# Substitutions in a minibinder against carbon monoxide dehydrogenase

The target is bacterial carbon monoxide dehydrogenase: MKFTQSAQIPVAREPLWDFLMDVPKVAQSLPGVESVSKIDDTTYQGALKVRVGPISLNLQGKIIVEEQNKQNWRAALRAEAKDRMAAGAVNGKTSMTLKELDANQTELLVETDVNILGKIGEFGQPIIRKKADSMLKEFVENIKKQLTGK

The starting binder is: GLSPEEKRQARIAKLKTKLDQFELSLMTAERFYGIYKKAVKNPGGYSEAKKAENKRVLAKMKAMKKKYKAEIATTKAKLKVAKQ

This is the structural model for those sequences.
């Protein structure tokens, strides 16, 4: 399934970019991250606890950084994860782009293309998109607090 | 500390977050209700134990739909008051 999300963050583009390129710090700003460890220069492994309504998932897997292009303010990653209780798997790509709206306002555009297998796929795209939107909103609030002190 | 307006906006944001969470829960319960409703209607090949389990899950999803509809209504009412 494919979907696009956007958010406006009240931070200048360059410091936001520098923050977003630090994968462990970004991971700590996502709701539900339980662990992140670096395997090599482009690969991380970790665990993420996600609640989708009455269903709880413990996802474990890898993130591979495929692009960090500061000239175009674009980064991309590939991810693969499985639920610890064998409810399914997620494989996909996510890219993000930063656009300067103002000296202290940045638009974050996120494009996601995921393949969801097993029982996790039974949620369907509207539910997965709504959960992803909720997680992005919380992520943005956490970044705002870290980078502005507010 | 936070100003009165900052406290009001923080409460509005918390209520919006709860509303989003309850709406997601309702969407999920409706999705699984539909799946299990079809499984109960078309039980061919299922064991008696599986048929019973499908009926139990269907009833649970129906109850959860009712619960989350009520939580959404309550949260919307609280938001209306908080925004005044």
């Amino acid at each position: 399934m494919k979907f696009t999300q956007s958010a406006q963050i009240p931070v200048a583009r360059e410091p936001l970019w520098d923050f977003l390129m630090d994968v462990p710090k970004v991971a700590q700003s996502l709701p539900g991250v339980e662990s992140v460890s670096k395997i090599d220069d482009t690969t991380y492994q970790g665990a993420l606890k996600v609640r989708v309504g009455p269903i709880s998932l413990n996802l474990q897997g890898k993130i591979i950084v495929e692009e960090q292009n500061k000239q175009n303010w674009r980064a991309a990653l590939r991810a693969e994860a499985k639920d610890r209780m064998a409810a399914g798997a997620v494989n996909g790509k996510t890219s993000m782009t930063l656009k300067e709206l103002d000296a202290n306002q940045t638009e974050l555009l996120v494009e996601t293309d995921v393949n969801i297998l097993g029982k996790i796929g039974e949620f369907g795209q509207p539910i997965i998109r709504k959960k992803a939107d909720s997680m992005l909103k919380e992520f943005v609030e956490n970044i705002k607090k870290q980078l502005t002190g507010k | 500390g936070l100003s009165p307006e900052e406290k009001r906006q923080a409460r509005i944001a918390k209520l919006k977050t709860k509303l989003d969470q309850f709406e997601l829960s309702l969407m999920t319960a409706e999705r699984f209700y539909g799946i299990y409703k079809k499984a109960v209607k078309n039980p061919g090949g299922y064991s008696e134990a599986k048929k019973a389990e499908n009926k139990r899950v269907l009833a649970k999803m129906k109850a959860m739909k009712k619960k989350y509809k009520a939580e959404i209504a309550t949260t919307k009412a609280k938001l209306k008051v908080a925004k005044q």

All structures and effects on binding here are computed predictions, not measurements.

## The binder's first helix

Q: What happens on changing binder Leu24 to Trp and Met27 to Ile?

A: The variant is computed to be unfavorable. Neither it nor the starting design, our parent, docks reliably, so contacts cannot say why.

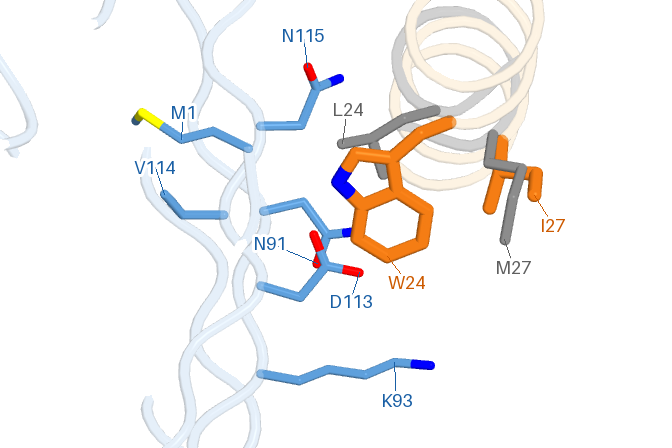
Leu24 to Trp and Met27 to Ile, overlaid near target Asn91 and Asp113, with old side chains gray, new ones orange and target residues blue. The close-ups each come from a single predicted structure, whose polar contacts are dashed; the text follows the consensus of the predictions, so the two can differ.

Q: How about Thr28 to Leu with Phe32 to Met?

A: This pair is computed to be unfavorable. It removes a hydroxyl and an aromatic ring, but the binder's placement is too uncertain to blame either loss.

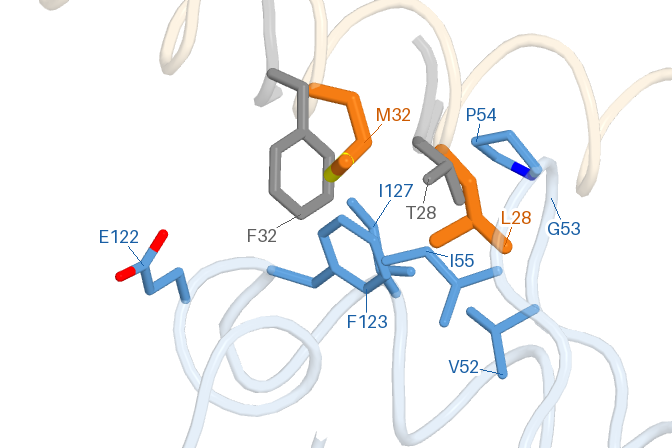
Thr28 to Leu and Phe32 to Met, near target Pro54 and Phe123.

Q: What do Asp20 to Glu and Lys38 to Glu do?

A: Their computed effect is unfavorable. Lengthening one acid and reversing a positive charge leaves the binding mode unresolved.

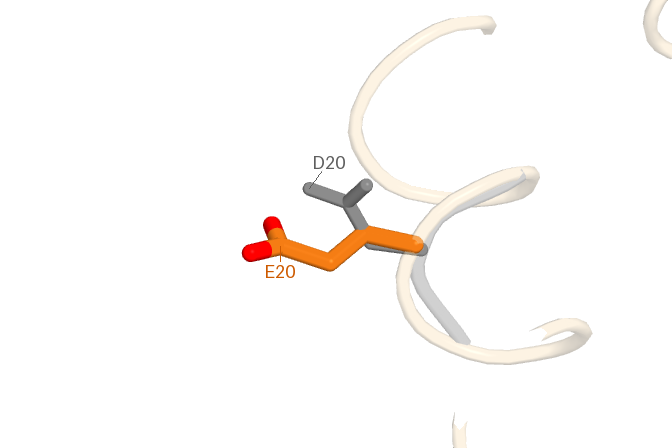
Asp20 to Glu, with the parent overlaid on the variant.

Q: And Glu23 to Lys, Ser25 to Glu and Ile35 to Val?

A: Together they are computed to be unfavorable. With charges rearranged and a hydrophobic side chain shortened, there is still no dependable interface to interpret.

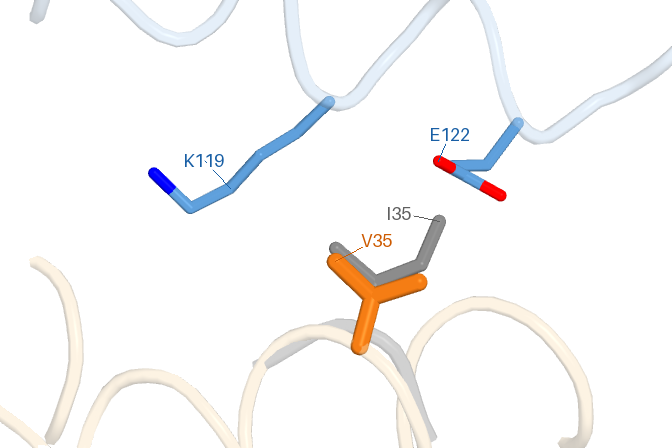
Ile35 to Val, overlaid near target Lys119 and Glu122.

Q: What comes of Asp20 to Leu with Arg31 to Ile?

A: The prediction is again unfavorable. Two charges give way to hydrocarbon without settling the binder's position, and the starting design remains the parent.

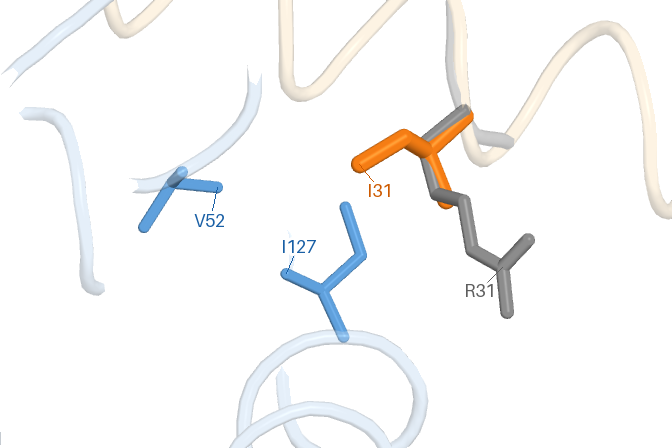
Arg31 to Ile, overlaid near target Val52 and Ile127.

## Both helices and the target's Gly53–Pro54 loop

Q: In the second helix, what follows from Val57 to Met and Met64 to Ala?

A: This variant is computed to be strongly favorable and becomes the parent. The binder now adopts a well-defined position, with Ala64 against target Pro54 and Met57 grazing target Ile55. A small residue at 64 may let the helix approach the rigid proline ring, although neither substitution is tested alone.

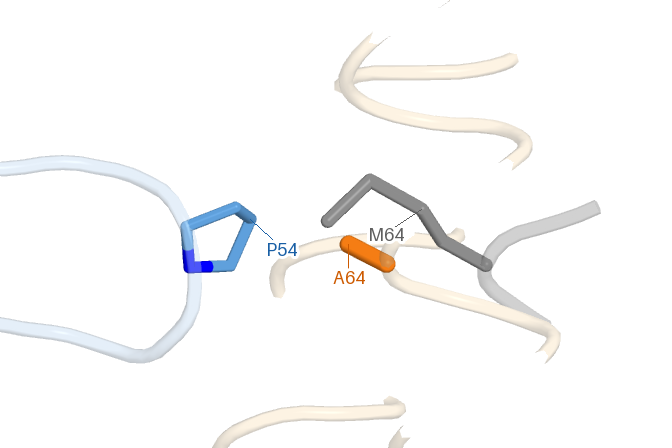
Met64 to Ala, beside target Pro54.

Q: What if Phe32 goes to Glu and Tyr68 to Thr?

A: The computed result is strongly unfavorable. In the parent, Phe32 rests against target Ile55, Glu122 and Phe123, while Tyr68, in the second helix, covers target Gly53. The variant no longer docks reliably, plausibly because it loses both rings and brings an acid near target Glu122.

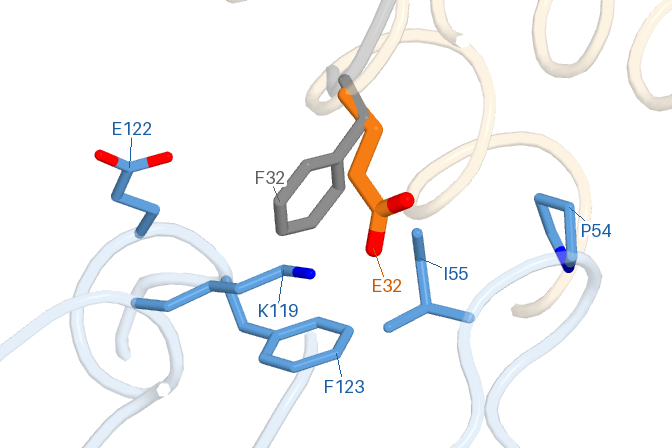
Phe32 to Glu on the parent's pose, near target Ile55, Glu122 and Phe123.

Q: How do Glu23 to Arg, Leu24 to His and Ala64 to Gly fare?

A: They are computed to be strongly unfavorable, and the placement becomes uncertain. The parent's Glu23 has no lasting partner, but Leu24 nestles among target Val52, Ile127, Lys130 and Lys131. Polar histidine may fit poorly there, while glycine removes the methyl group that meets target Pro54 and may loosen the helix.

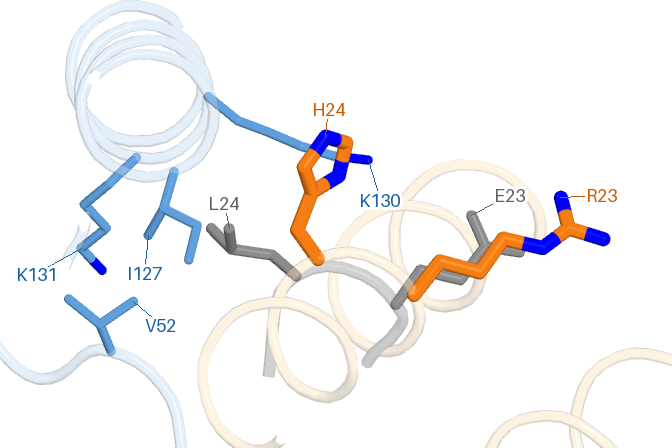
Leu24 to His and Glu23 to Arg on the parent's pose, near target Ile127 and Lys130.

## The first helix and the target's helical face

Q: What is the effect of Thr17 to Asp, Met27 to Glu and Thr28 to Ala?

A: The combination is computed to be favorable and is carried forward. Where Thr17 has no regular contact, Asp17 forms a salt bridge with target Lys137, despite the like charge of target Glu141 nearby. Glu27 gives up methionine's contact with target Pro126, keeps Ile127 and pairs with Lys130. Ala28 still meets target Val52 and Phe123 but loses Pro54, and binder Leu24 slips off target Val52. The new charge pairs may outweigh the lost packing.

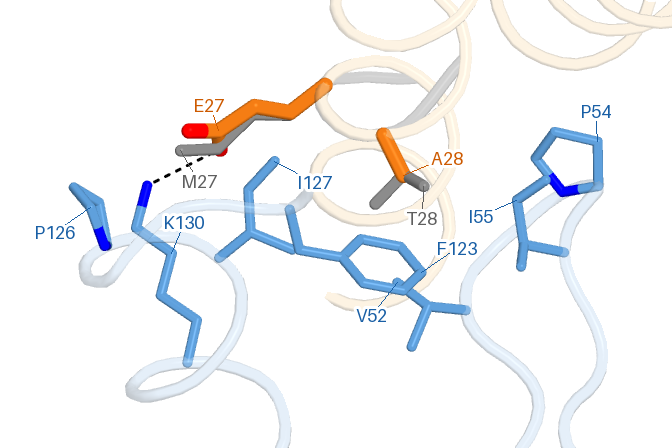
Thr28 to Ala and Met27 to Glu, near target Val52, Phe123 and Lys130.

Q: What about Glu27 to Met, Arg31 to Gln and Met57 to Ser?

A: These are computed to be unfavorable. Met27 keeps target Ile127 but cannot form the bridge to Lys130. Arg31 hydrogen-bonds to the target backbone at Glu122 and Phe123, whereas the shorter Gln31 bonds only to Glu122. Ser57 loses a faint touch on target Ile55. The missing polar links probably matter, even though Leu24 regains target Val52.

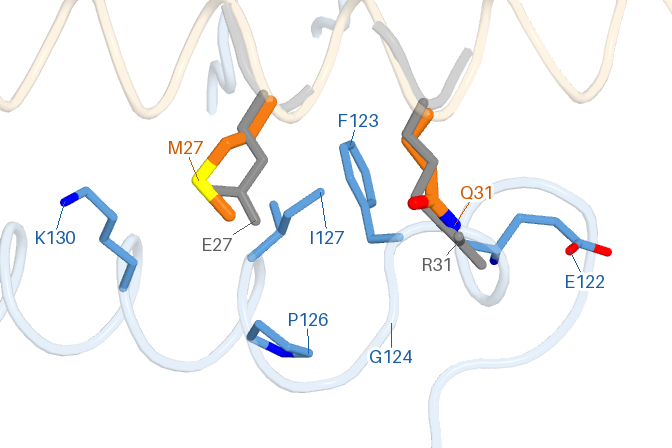
Arg31 to Gln and Glu27 to Met, near target Glu122, Phe123 and Lys130.

Q: Where do Leu24 to Asp and Ala29 to Trp lead?

A: To a strongly unfavorable prediction, with no trustworthy docking. Aspartate lacks the hydrocarbon that leucine lays against target Ile127, Lys130 and Lys131, and the lysines' positive charges apparently do not rescue it. Tryptophan may also be too bulky where Ala29 meets target Pro54.

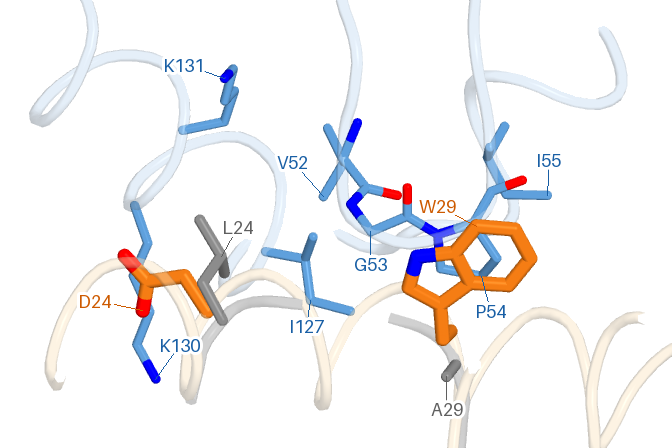
Leu24 to Asp and Ala29 to Trp on the parent's pose, near target Pro54 and Ile127.

Q: And Leu24 to Thr with Ser25 to His?

A: This variant is also computed to be strongly unfavorable. Thr24 retains only target Lys130, and binder Arg31 stops packing against target Glu122 and Ile127. Whereas Ser25 merely brushes the target loop, His25 contacts target Val52 and bonds to the Gly53 backbone. Those gains seem unable to replace the lost packing.

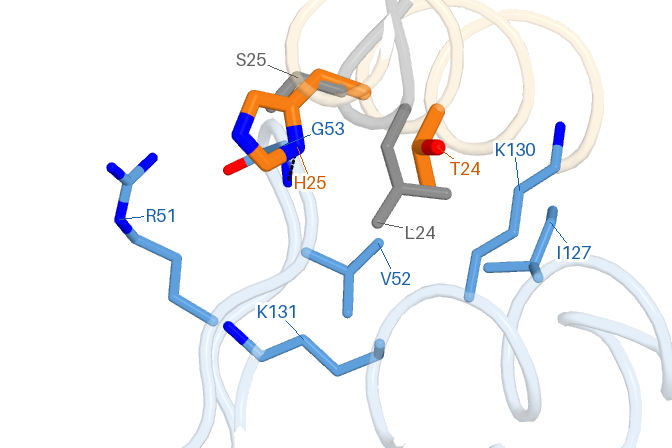
Leu24 to Thr and Ser25 to His, near target Gly53, Ile127 and Lys130.

Q: How does the binder respond to Glu27 to Gln and Ile35 to Trp?

A: The computed change is large and unfavorable. Neutral Gln27 stays on target Ile127 but loses the Lys130 bridge. Trp35 keeps target Glu122 and reaches Lys119, as binder Phe32 and Tyr36 now do. Meanwhile Asp17 loses its bridge to target Lys137, and Arg31 its bond to target Phe123, suggesting that the helix shifts.

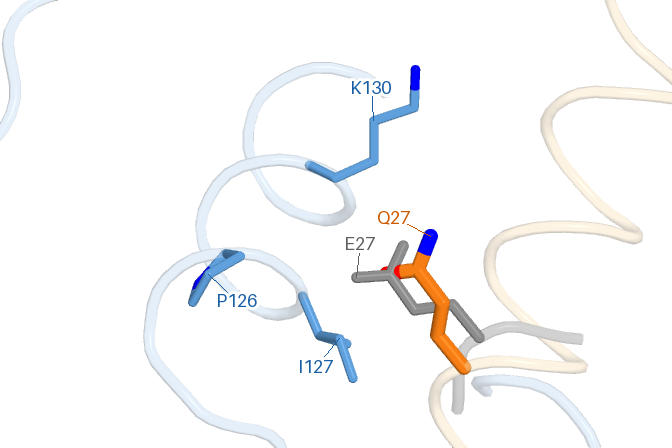
Glu27 to Gln, near target Pro126, Ile127 and Lys130.

Q: What happens with Ser25 to His and Arg31 to Gly?

A: The pair is computed to be strongly unfavorable. His25 again bonds to target Gly53, but Gly31 only skims target Phe123, giving up arginine's hydrogen bonds and packing. Binder Lys60 also loses its bond to the target's Pro54 backbone. New contacts, including binder Gln21 with target Ser134, apparently fail to compensate. Losing arginine is a likely cause, though both variants with His25 fare badly.

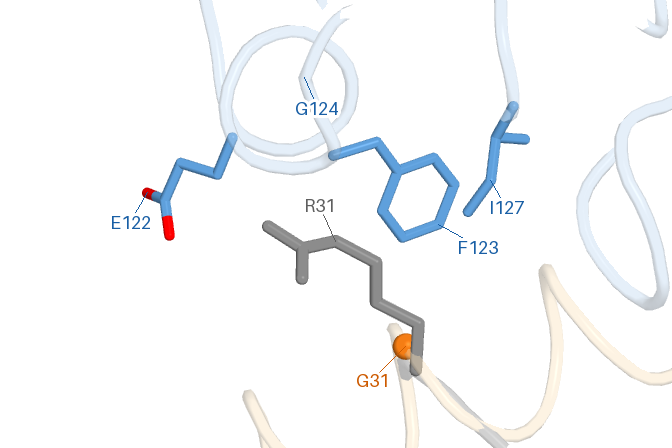
Arg31 to Gly, near target Glu122, Phe123 and Ile127.

## The rim and center of the interface

Q: What results from Gln21 to Asp and Ala28 to Thr?

A: The variant is computed to be favorable and becomes the parent. Thr28 recovers target Pro54 while keeping Val52 and Phe123, and binder Leu24 again meets target Val52. Asp21 lightly touches target Ser134, where Gln21 has no consistent contact. Branched threonine may fill the space better than alanine, but its contribution cannot be separated from Asp21's.

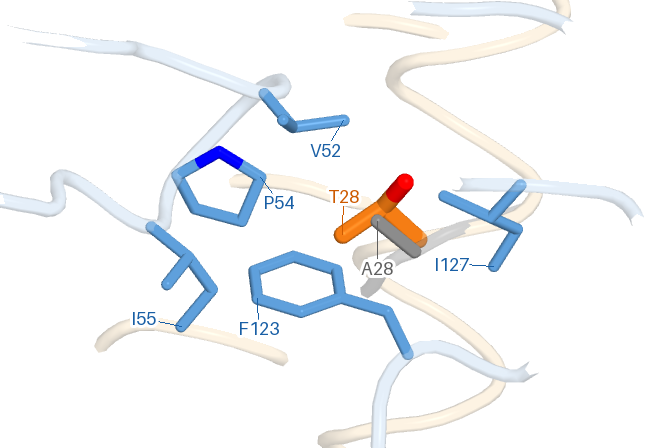
Ala28 to Thr, near target Val52, Pro54 and Phe123.

Q: How about Asp17 to Glu with Met61 to Tyr?

A: The prediction is strongly unfavorable, and the binding mode becomes unclear. In the parent, Asp17 pairs with target Lys137, and Met61, in the second helix, lies against target Pro54 and Ile55. A stiff ring may not fit where flexible methionine does, and the longer acid could approach target Glu141.

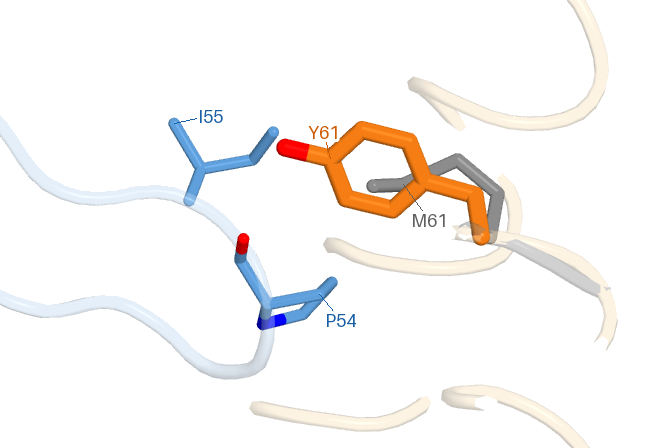
Met61 to Tyr on the parent's pose, beside target Pro54 and Ile55.

Q: What do Asp21 to Ser, Leu24 to Arg and Lys50 to Tyr do?

A: They are computed to be strongly unfavorable, leaving no reliable placement. Arginine would put a positive charge where leucine lies against target Lys130 and Lys131. That may outweigh any relief from removing second-helix Lys50 from beside target Lys119. Asp21's light touch on target Ser134 explains little.

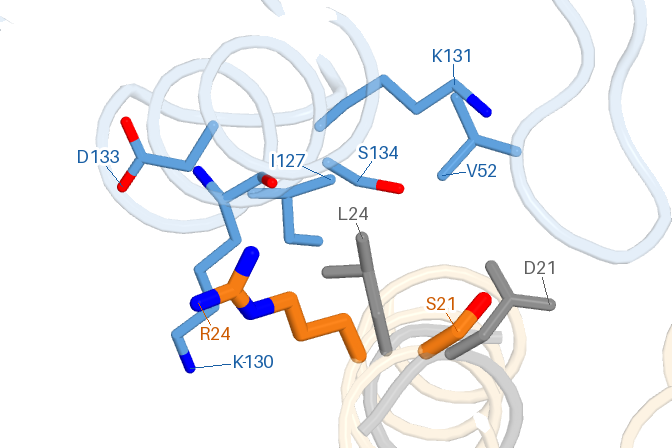
Leu24 to Arg and Asp21 to Ser on the parent's pose, near target Lys130, Lys131 and Ser134.

## The whole interface

The best design carries Thr17 to Asp, Gln21 to Asp, Met27 to Glu, Val57 to Met and Met64 to Ala. It is computed to be far more favorable than the start, with a confidently modelled interface.

Its sequence is: GLSPEEKRQARIAKLKDKLDDFELSLETAERFYGIYKKAVKNPGGYSEAKKAENKRMLAKMKAAKKKYKAEIATTKAKLKVAKQ

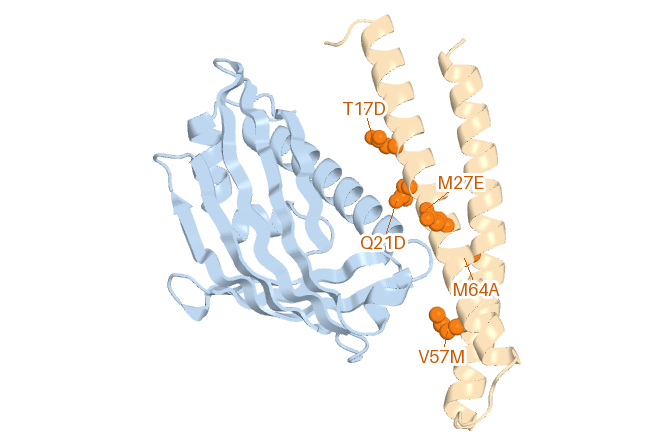
The final complex, with the target pale blue, the binder pale orange and side chains that differ from the start as orange spheres.

Because substitutions come in groups, each position's preference is an inference. The predictions favor a largely hydrophobic center: binder Leu24 against target Val52, Ile127 and the neighboring lysine stems, compact Thr28 against target Pro54 and Phe123, and aromatic Phe32 against target Ile55 and Phe123. Around the target's Gly53–Pro54 loop, they favor small binder residues at 29 and 64, flexible Met61 and the ring of Tyr68.

For polar contacts, they favor Arg31 reaching the target backbone, with Asp17 and Glu27 facing target Lys137 and Lys130. They disfavor polar or charged replacements for binder Leu24 and Phe32, shorter side chains at 31, and bulky rings at 25, 29, 35 or 61, even where those rings add contacts.